# Fitting a helical minibinder to DNA polymerase III subunit chi

How does a binder cover exposed aromatic rings while satisfying the charges and backbone groups around them? This site on the chi subunit of DNA polymerase III from Sphingomonadales presents a tryptophan and a phenylalanine among aspartates, arginines and loops whose polar atoms need partners once water is displaced.

The target sequence: MRVGFYLSATQPVERVLPQVARAAVRAGQRMLVVGDTPLLARLDQALWDSAPDAFLAHGDAAHPHAARQPILLSAECRAPNGAQLLALADGQWRDDALAFERALLFFDEGGRDASRALWRDLKRREGVMLEFHEHDGTRWNSRS

The starting binder, 73 residues long: HHHHHHHEDLEEIKKIAKAFKHEDPNIRALVQDAVADILNAENDEEFEEELKETIELFKLIIEFLKRRKKRKQ

Backbone model:
């Protein structure tokens, strides 16, 4: 599996995560986005607002019809829509993420030290490939 | 498969859907479900049926919102 470390720098995650979600849907992928309730509410609004003239389809993972949504917002690492792309929007690693083909860990400057420690832990795990990405204020850029 | 007519109709639906972004969660969930049903259509017949149902749903939501606004005035 692949784990991407996504440093949002000074941007709140809801400003920068929709770019990734839109790209995933364009590539034909389904996505699960995990965070706590206040963060999920901000992400929901940001997804509604993510493009001026086109709704980016998404829904709540707890909703009865969640299985048909391309993007789900959830408090739990369970993807009723069959998503294999997981976004950990709150910078908190969850071992259930290892069930996905790809996990994206979003963190800000305040989360650098915790993310560095997690990187070292995950690097020891067999079958885990790590990536690093940084938001420059406009777009996500791949780093080493 | 994509068809020019289907693509333009879906894009128009997505554009209209954004008009409900500030409505209560139940209305927003109905809009979200309707768009997801279109996206999950397995063939052209199902796509056209889901599209027709979504148009009717949006009309019903708009009428409901008009009645609610009228009662509050």
């Amino acid at each position: 599996m692949r784990v991407g470390f996504y440093l949002s720098a000074t941007q709140p995650v809801e400003r920068v995560l929709p770019q990734v979600a839109r790209a995933a849907v364009r590539a034909g992928q389904r996505m699960l986005v995990v965070g706590d309730t206040p963060l999920l509410a901000r992400l929901d609004q940001a997804l509604w607002d993510s493009a001026p003239d086109a709704f980016l389809a998404h829904g709540d993972a707890a909703h009865p019809h969640a299985a048909r949504q391309p993007i789900l917002l959830s408090a739990e690492c369970r993807a009723p829509n069959g998503a294999q792309l997981l976004a950990l929007a709150d910078g908190q690693w969850r071992d259930d993420a290892l069930a996905f083909e790809r996990a994206l860990l979003f963190f800000d400057e305040g989360g650098r030290d915790a993310s560095r420690a997690l990187w070292r832990d995950l690097k020891r795990r067999e079958g885990v490939m790590l990536e690093f990405h940084e938001h420059d204020g406009t777009r996500w850029n791949s780093r080493s | 498969h994509h068809h020019h007519h289907h693509h333009e109709d879906l894009e128009e639906i997505k554009k209209i859907a954004k008009a409900f972004k500030h409505e209560d969660p139940n209305i927003r969930a109905l809009v979200q479900d309707a768009v997801a049903d279109i996206l999950n259509a397995e063939n052209d017949e199902e796509f056209e049926e889901e599209l027709k149902e979504t148009i009717e749903l949006f009309k019903l939501i708009i009428e409901f919102l008009k009645r609610r606004k009228k009662r509050k005035q």

All structures and outcomes here are computed rather than measured, and real binding may differ. Each mutant is compared with the parent, the best design so far.

## Gln32Thr

What happens when Gln32, in the binder's second helix, becomes a short, branched threonine? The modelled interaction gets weaker. Threonine keeps the hydrogen bonds to target Gln69 and the His58 backbone, but loses the one to the His58 side chain. Binder Lys14 also loses its backbone bond to target Phe55.

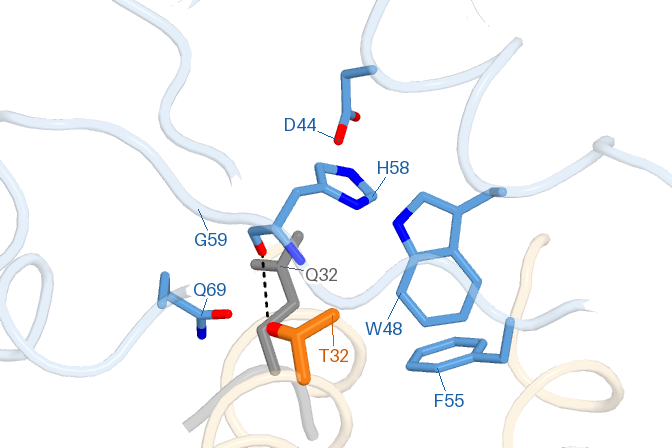
Gln32Thr, with the old side chain gray, the new one orange, and target residues including Trp48, His58 and Gln69 blue. Here and below, any dashes link polar atoms that lie close in one sampled model; the text goes by what most predictions agree on, which may be fewer bonds.

## Lys14Met/Lys21Met/Arg28Phe/Gln32Leu

Can hydrophobic residues replace polar ones across both helices and their connecting loop? This is predicted to impair binding greatly, and no reliable complex emerges. The new side chains cannot reproduce the salt bridges to target Asp44 and Asp49 or the hydrogen bonds to His58, which may be why.

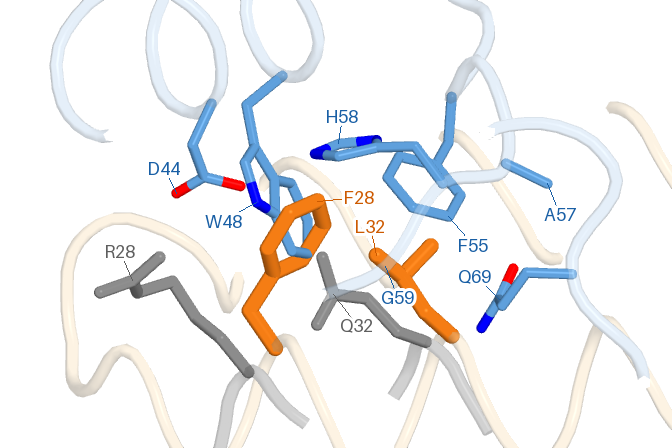
Gln32Leu and Arg28Phe, laid onto the parent's pose, near target Asp44, Trp48 and His58.

## Gln32Asn

What if position 32 keeps its amide but is shortened by one carbon? The modelled interaction gets stronger, and this mutant becomes the parent. Asn32 leaves target Trp48 and rests against His58, still bonding to that residue's backbone and to Gln69. Like threonine, it gives up the His58 side-chain bond and binder Lys14's backbone bond, so those losses alone cannot explain threonine's result. A short amide may simply fit this loop better.

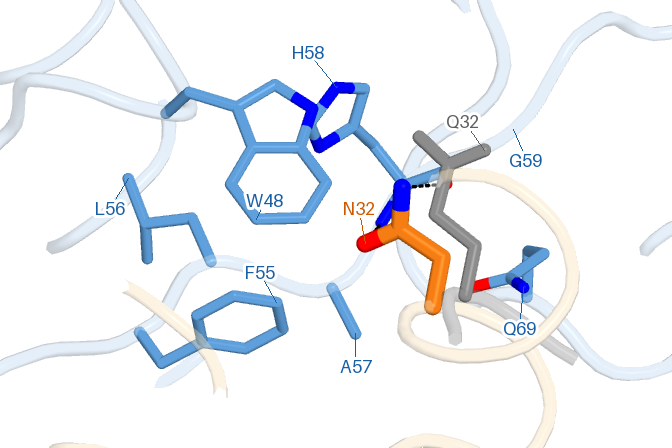
Gln32Asn beside target Trp48, His58 and Gln69.

## Glu11His/Lys18Tyr/Lys21Asn/Val31Trp

How do new rings on both helices fare, together with a shorter loop residue? They are computed to be strongly unfavorable. The binder shifts, with His11 bonding to target Asp53 and Trp31 reaching Pro52. Tyr18 trades lysine's bonds to the target backbone for one to Asp49, whose salt bridge with position 21 disappears. New contacts evidently need not mean a better fit.

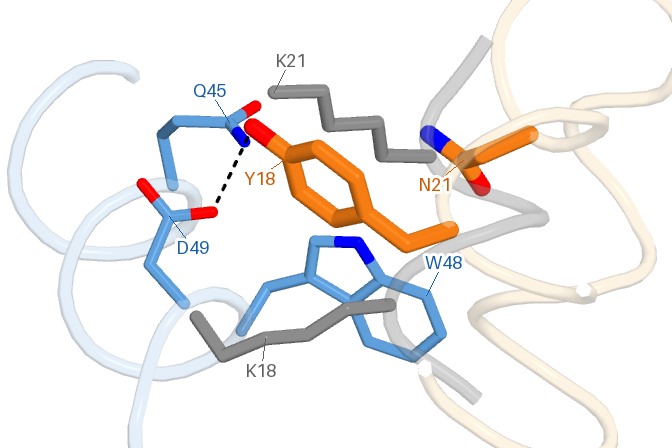
Lys18Tyr and Lys21Asn near target Gln45, Trp48 and Asp49, with the parent laid onto the new pose.

## Glu11Asp/Arg28Lys/Asn32Gly/Asp37Glu

What comes of three charge-preserving changes plus a glycine in the second helix? Binding is predicted to suffer. The salt bridges to target Asp44 and Arg68 survive, but Asp11 no longer reaches Asp53, and Gly32 abandons His58. Losing the amide is a plausible cause, though this mutant does not isolate it.

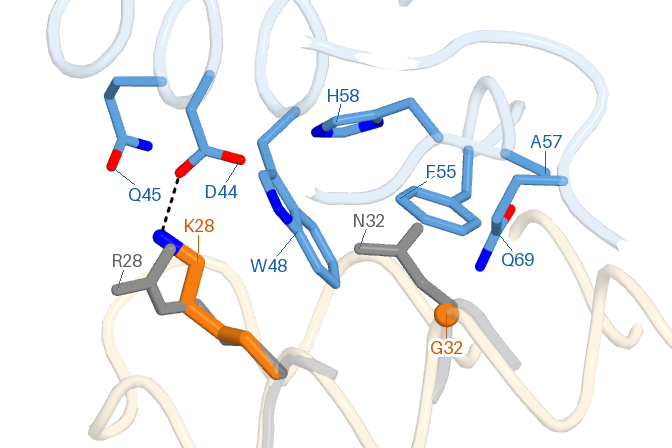
Asn32Gly and Arg28Lys near target Asp44, Trp48 and His58.

## Glu11Leu/Lys14Leu/His22Ile/Val31Ile

Do leucines in the first helix and isoleucines in the loop and second helix suit this site? The set is computed to be unfavorable. Leu14 still lies against target Phe55, but binder positions 17 and 31 lose that ring, and Lys21 loses target Trp48. Poorer coverage of the aromatics may outweigh the added hydrophobicity.

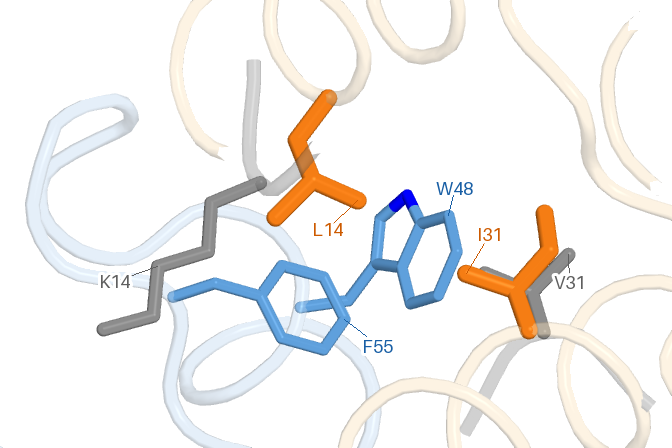
Val31Ile and Lys14Leu beside target Trp48 and Phe55.

## Leu39Thr

Does it matter if Leu39, further along the second helix, becomes threonine? It does: the modelled interaction weakens. Leucine only grazes target Ala57, and threonine makes no lasting contact. So small a difference explains little, though threonine's lower preference for helices could contribute.

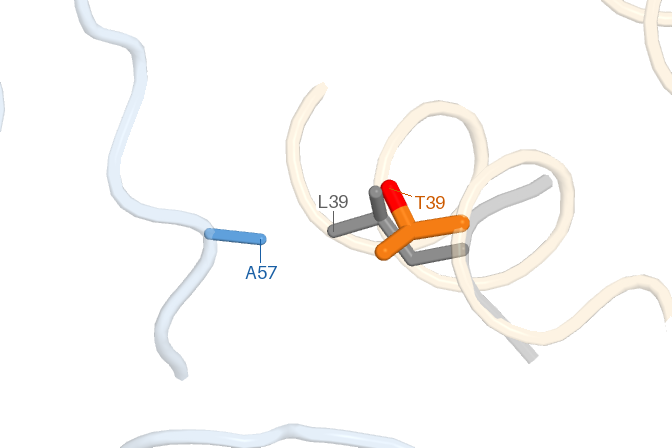
Leu39Thr near target Ala57.

## Lys14Trp/Arg28Trp/Ala36Met/Asn40Tyr

What does extra bulk on both helices do? It is computed to be highly unfavorable, leaving the binder's placement uncertain. In the parent, Arg28 pairs with target Asp44, Ala36 sits against Gln69, and Asn40 bonds to Arg30 and Arg68. Crowding and lost polar partners are both possible causes.

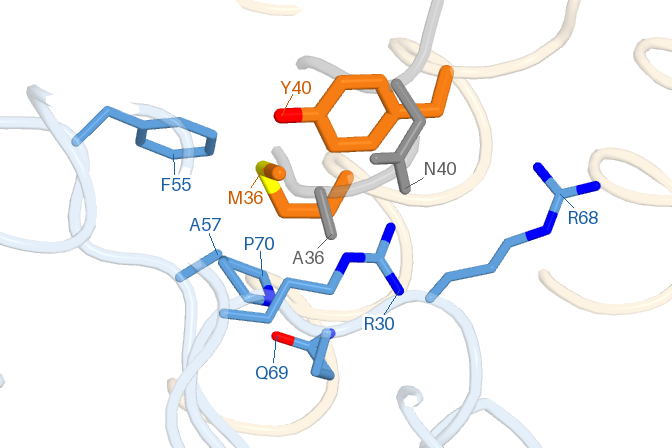
Ala36Met and Asn40Tyr near target Arg30, Arg68 and Gln69.

## Asn40His

Can histidine stand in for Asn40 on the second helix? The change is predicted to impair binding. Histidine keeps the hydrogen bond to target Arg30, but merely touches Arg68 where asparagine bonds to its backbone. The amide, both donor and acceptor, seems better shaped to link these partners.

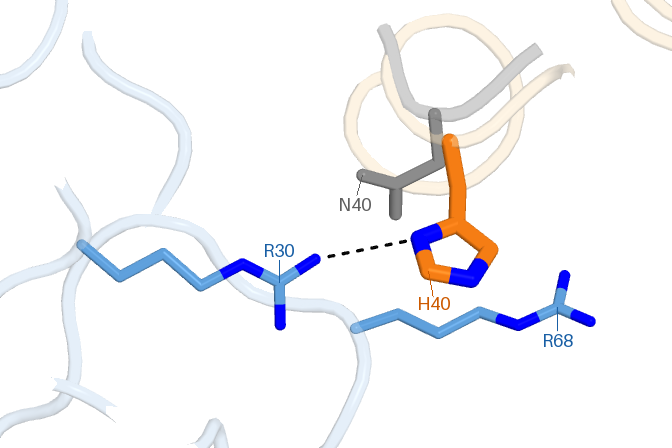
Asn40His with target Arg30 and Arg68.

## Ala17Gln/Phe20Leu/Val35Leu/Ala36Gly

What follows from resizing two nonpolar positions on each helix? The modelled interaction becomes far weaker, with no dependable arrangement. The parent's Ala17 and Val35 lie against target Phe55, where larger residues may not fit, and glycine may loosen the helix. These effects cannot be separated here.

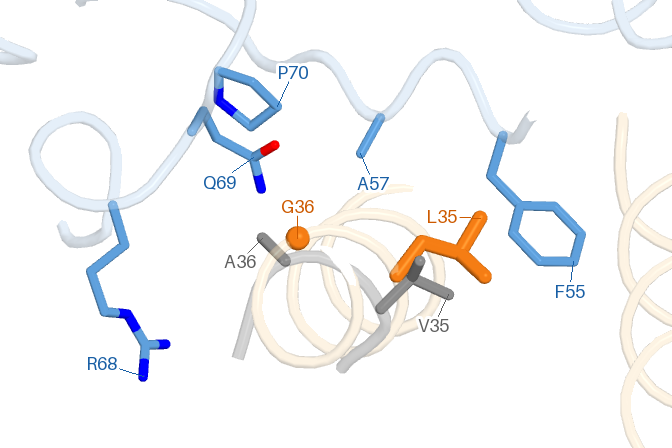
Ala36Gly and Val35Leu near target Phe55, Ala57 and Gln69.

## Asp33Gln

Is the negative charge at position 33, in the second helix, needed? Predicted binding is about the same without it, and the parent stays. Glutamine, like aspartate, touches target His65 and hydrogen-bonds to Gln69, suggesting that a neutral polar group suffices.

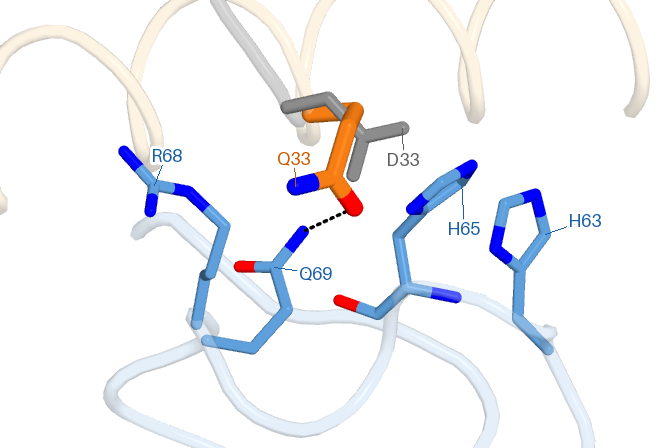
Asp33Gln near target His65 and Gln69.

## Ala17Arg

How does a long arginine fare in place of Ala17 on the first helix? It is computed to be unfavorable. Arg17 keeps target Phe55, reaches Trp48 and bonds to the Leu56 backbone, but neighboring binder Lys18 loses its bonds to the target backbone. Accommodating arginine may disturb more than it adds.

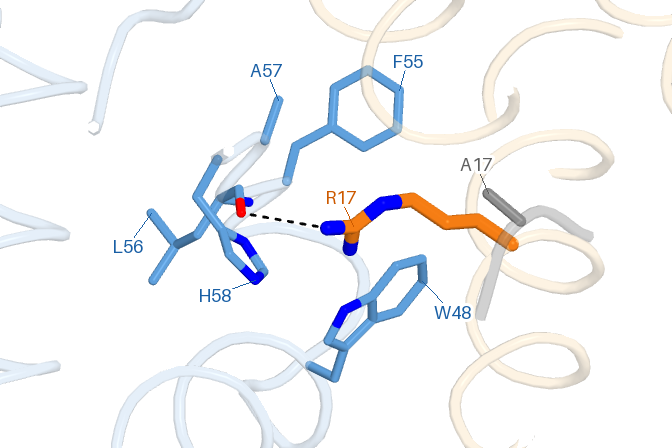
Ala17Arg beside target Trp48, Phe55 and Leu56.

## Asn32Val

Will valine, similar in size to asparagine, serve at position 32? The modelled interaction gets much weaker, and the binder cannot be placed reliably. Valine's side chain cannot hydrogen-bond to the target His58 backbone, and its branching suits helices poorly. Size alone appears insufficient.

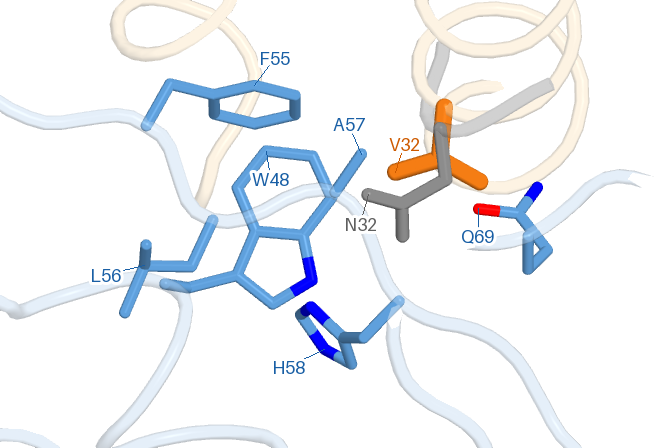
Asn32Val near target His58 and Gln69.

## Ala17Met/Lys21Tyr/Ala29His/Asn32Thr

What about enlarging an alanine on each helix, with tyrosine in the loop and threonine at 32? This is predicted to impair binding severely, and no trustworthy pose results. It removes the charge that pairs with target Asp49 and the amide facing His58, and may crowd Phe55.

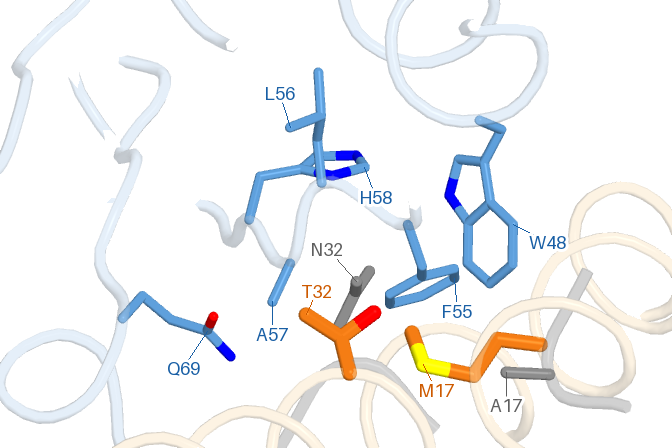
Asn32Thr and Ala17Met, laid onto the parent's pose, near target Trp48, Phe55 and His58.

## Glu11Lys/Lys18Ser/Arg28Lys/Leu30Lys

What if the helices receive three new lysines while Lys18 shrinks to serine? The combination is predicted to improve binding and becomes the parent. Ser18 bonds to the backbone of target Pro52, replacing lysine's bonds to Trp48, Ser50 and Ala54. Lys28 keeps arginine's partners, while Lys11 and Lys30 make no persistent contact. The contacts do not clearly explain the gain, and no single change can claim it.

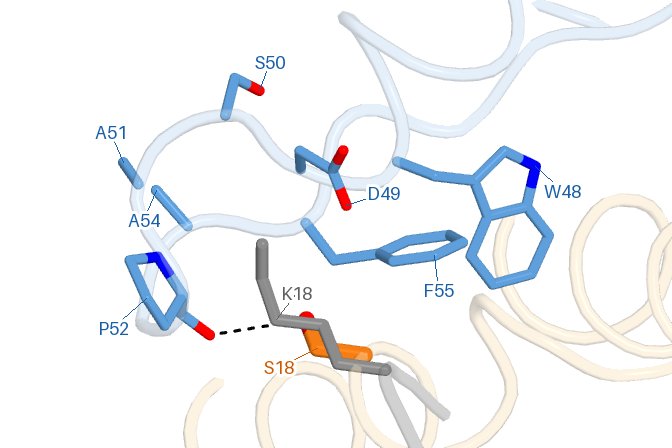
Lys18Ser near target Trp48, Ser50, Pro52 and Ala54.

## Ala29Val

How does the second helix take a valine at position 29? The change is computed to be unfavorable. Both residues only brush target His63, so the contacts offer no explanation. Alanine's stronger helical preference might matter.

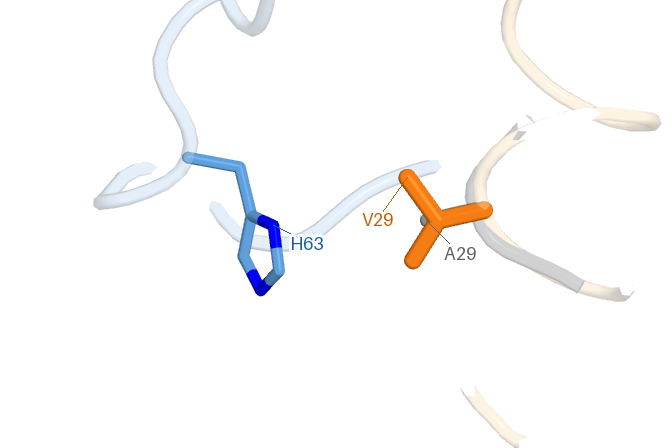
Ala29Val beside target His63.

## Lys28Arg

Does restoring arginine at position 28 make a difference? The modelled interaction is essentially unchanged, and lysine stays. Either residue forms the salt bridge to target Asp44 and lies along Trp48. This suggests that the parent's gain comes from somewhere among positions 11, 18 and 30.

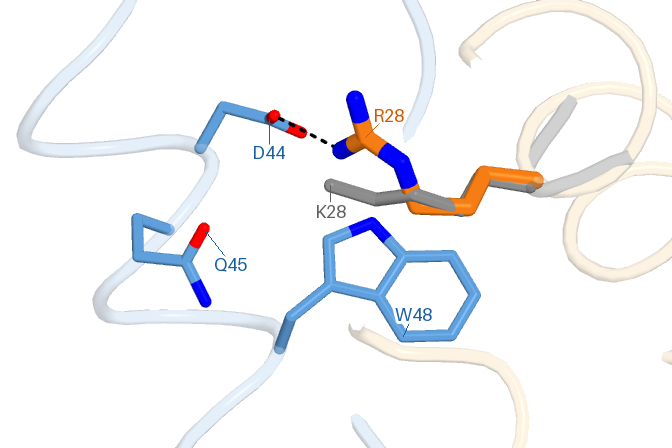
Lys28Arg with target Asp44, Gln45 and Trp48.

## Glu11Lys/Lys18Ser/Arg28Lys/Leu30Lys/Gln32Asn

The best design carries these five changes. It is predicted to bind far better than the starting binder, with a confidently modelled interface.

Its sequence: HHHHHHHEDLKEIKKIASAFKHEDPNIKAKVNDAVADILNAENDEEFEEELKETIELFKLIIEFLKRRKKRKQ

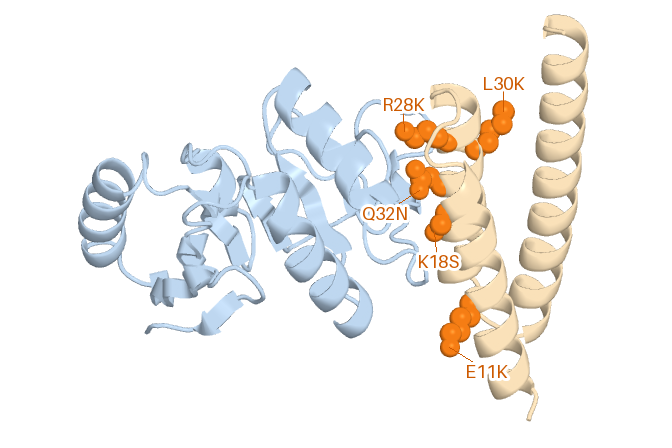
The final complex, with the target pale blue, the binder pale orange, and side chains that differ from the start as orange spheres.

So what does this target want? The predictions favor short amides facing its loop backbone: binder Asn32 at target His58, and Asn40 between Arg30 and Arg68. They favor compact nonpolar residues at binder positions 17, 31 and 35, covering target Trp48 and Phe55. Around these sit complementary charges: Lys21 for target Asp49, lysine or arginine at 28 for Asp44, and Asp37 for Arg68. Binder position 33 accepts aspartate or glutamine, while Ser18 is supported only alongside its companion changes.

The predictions disfavor threonine or valine at 32, arginine at 17, histidine at 40, and combinations that replace the polar contacts with hydrophobic bulk. Even at the interface's edge, they prefer Ala29 to valine and Leu39 to threonine.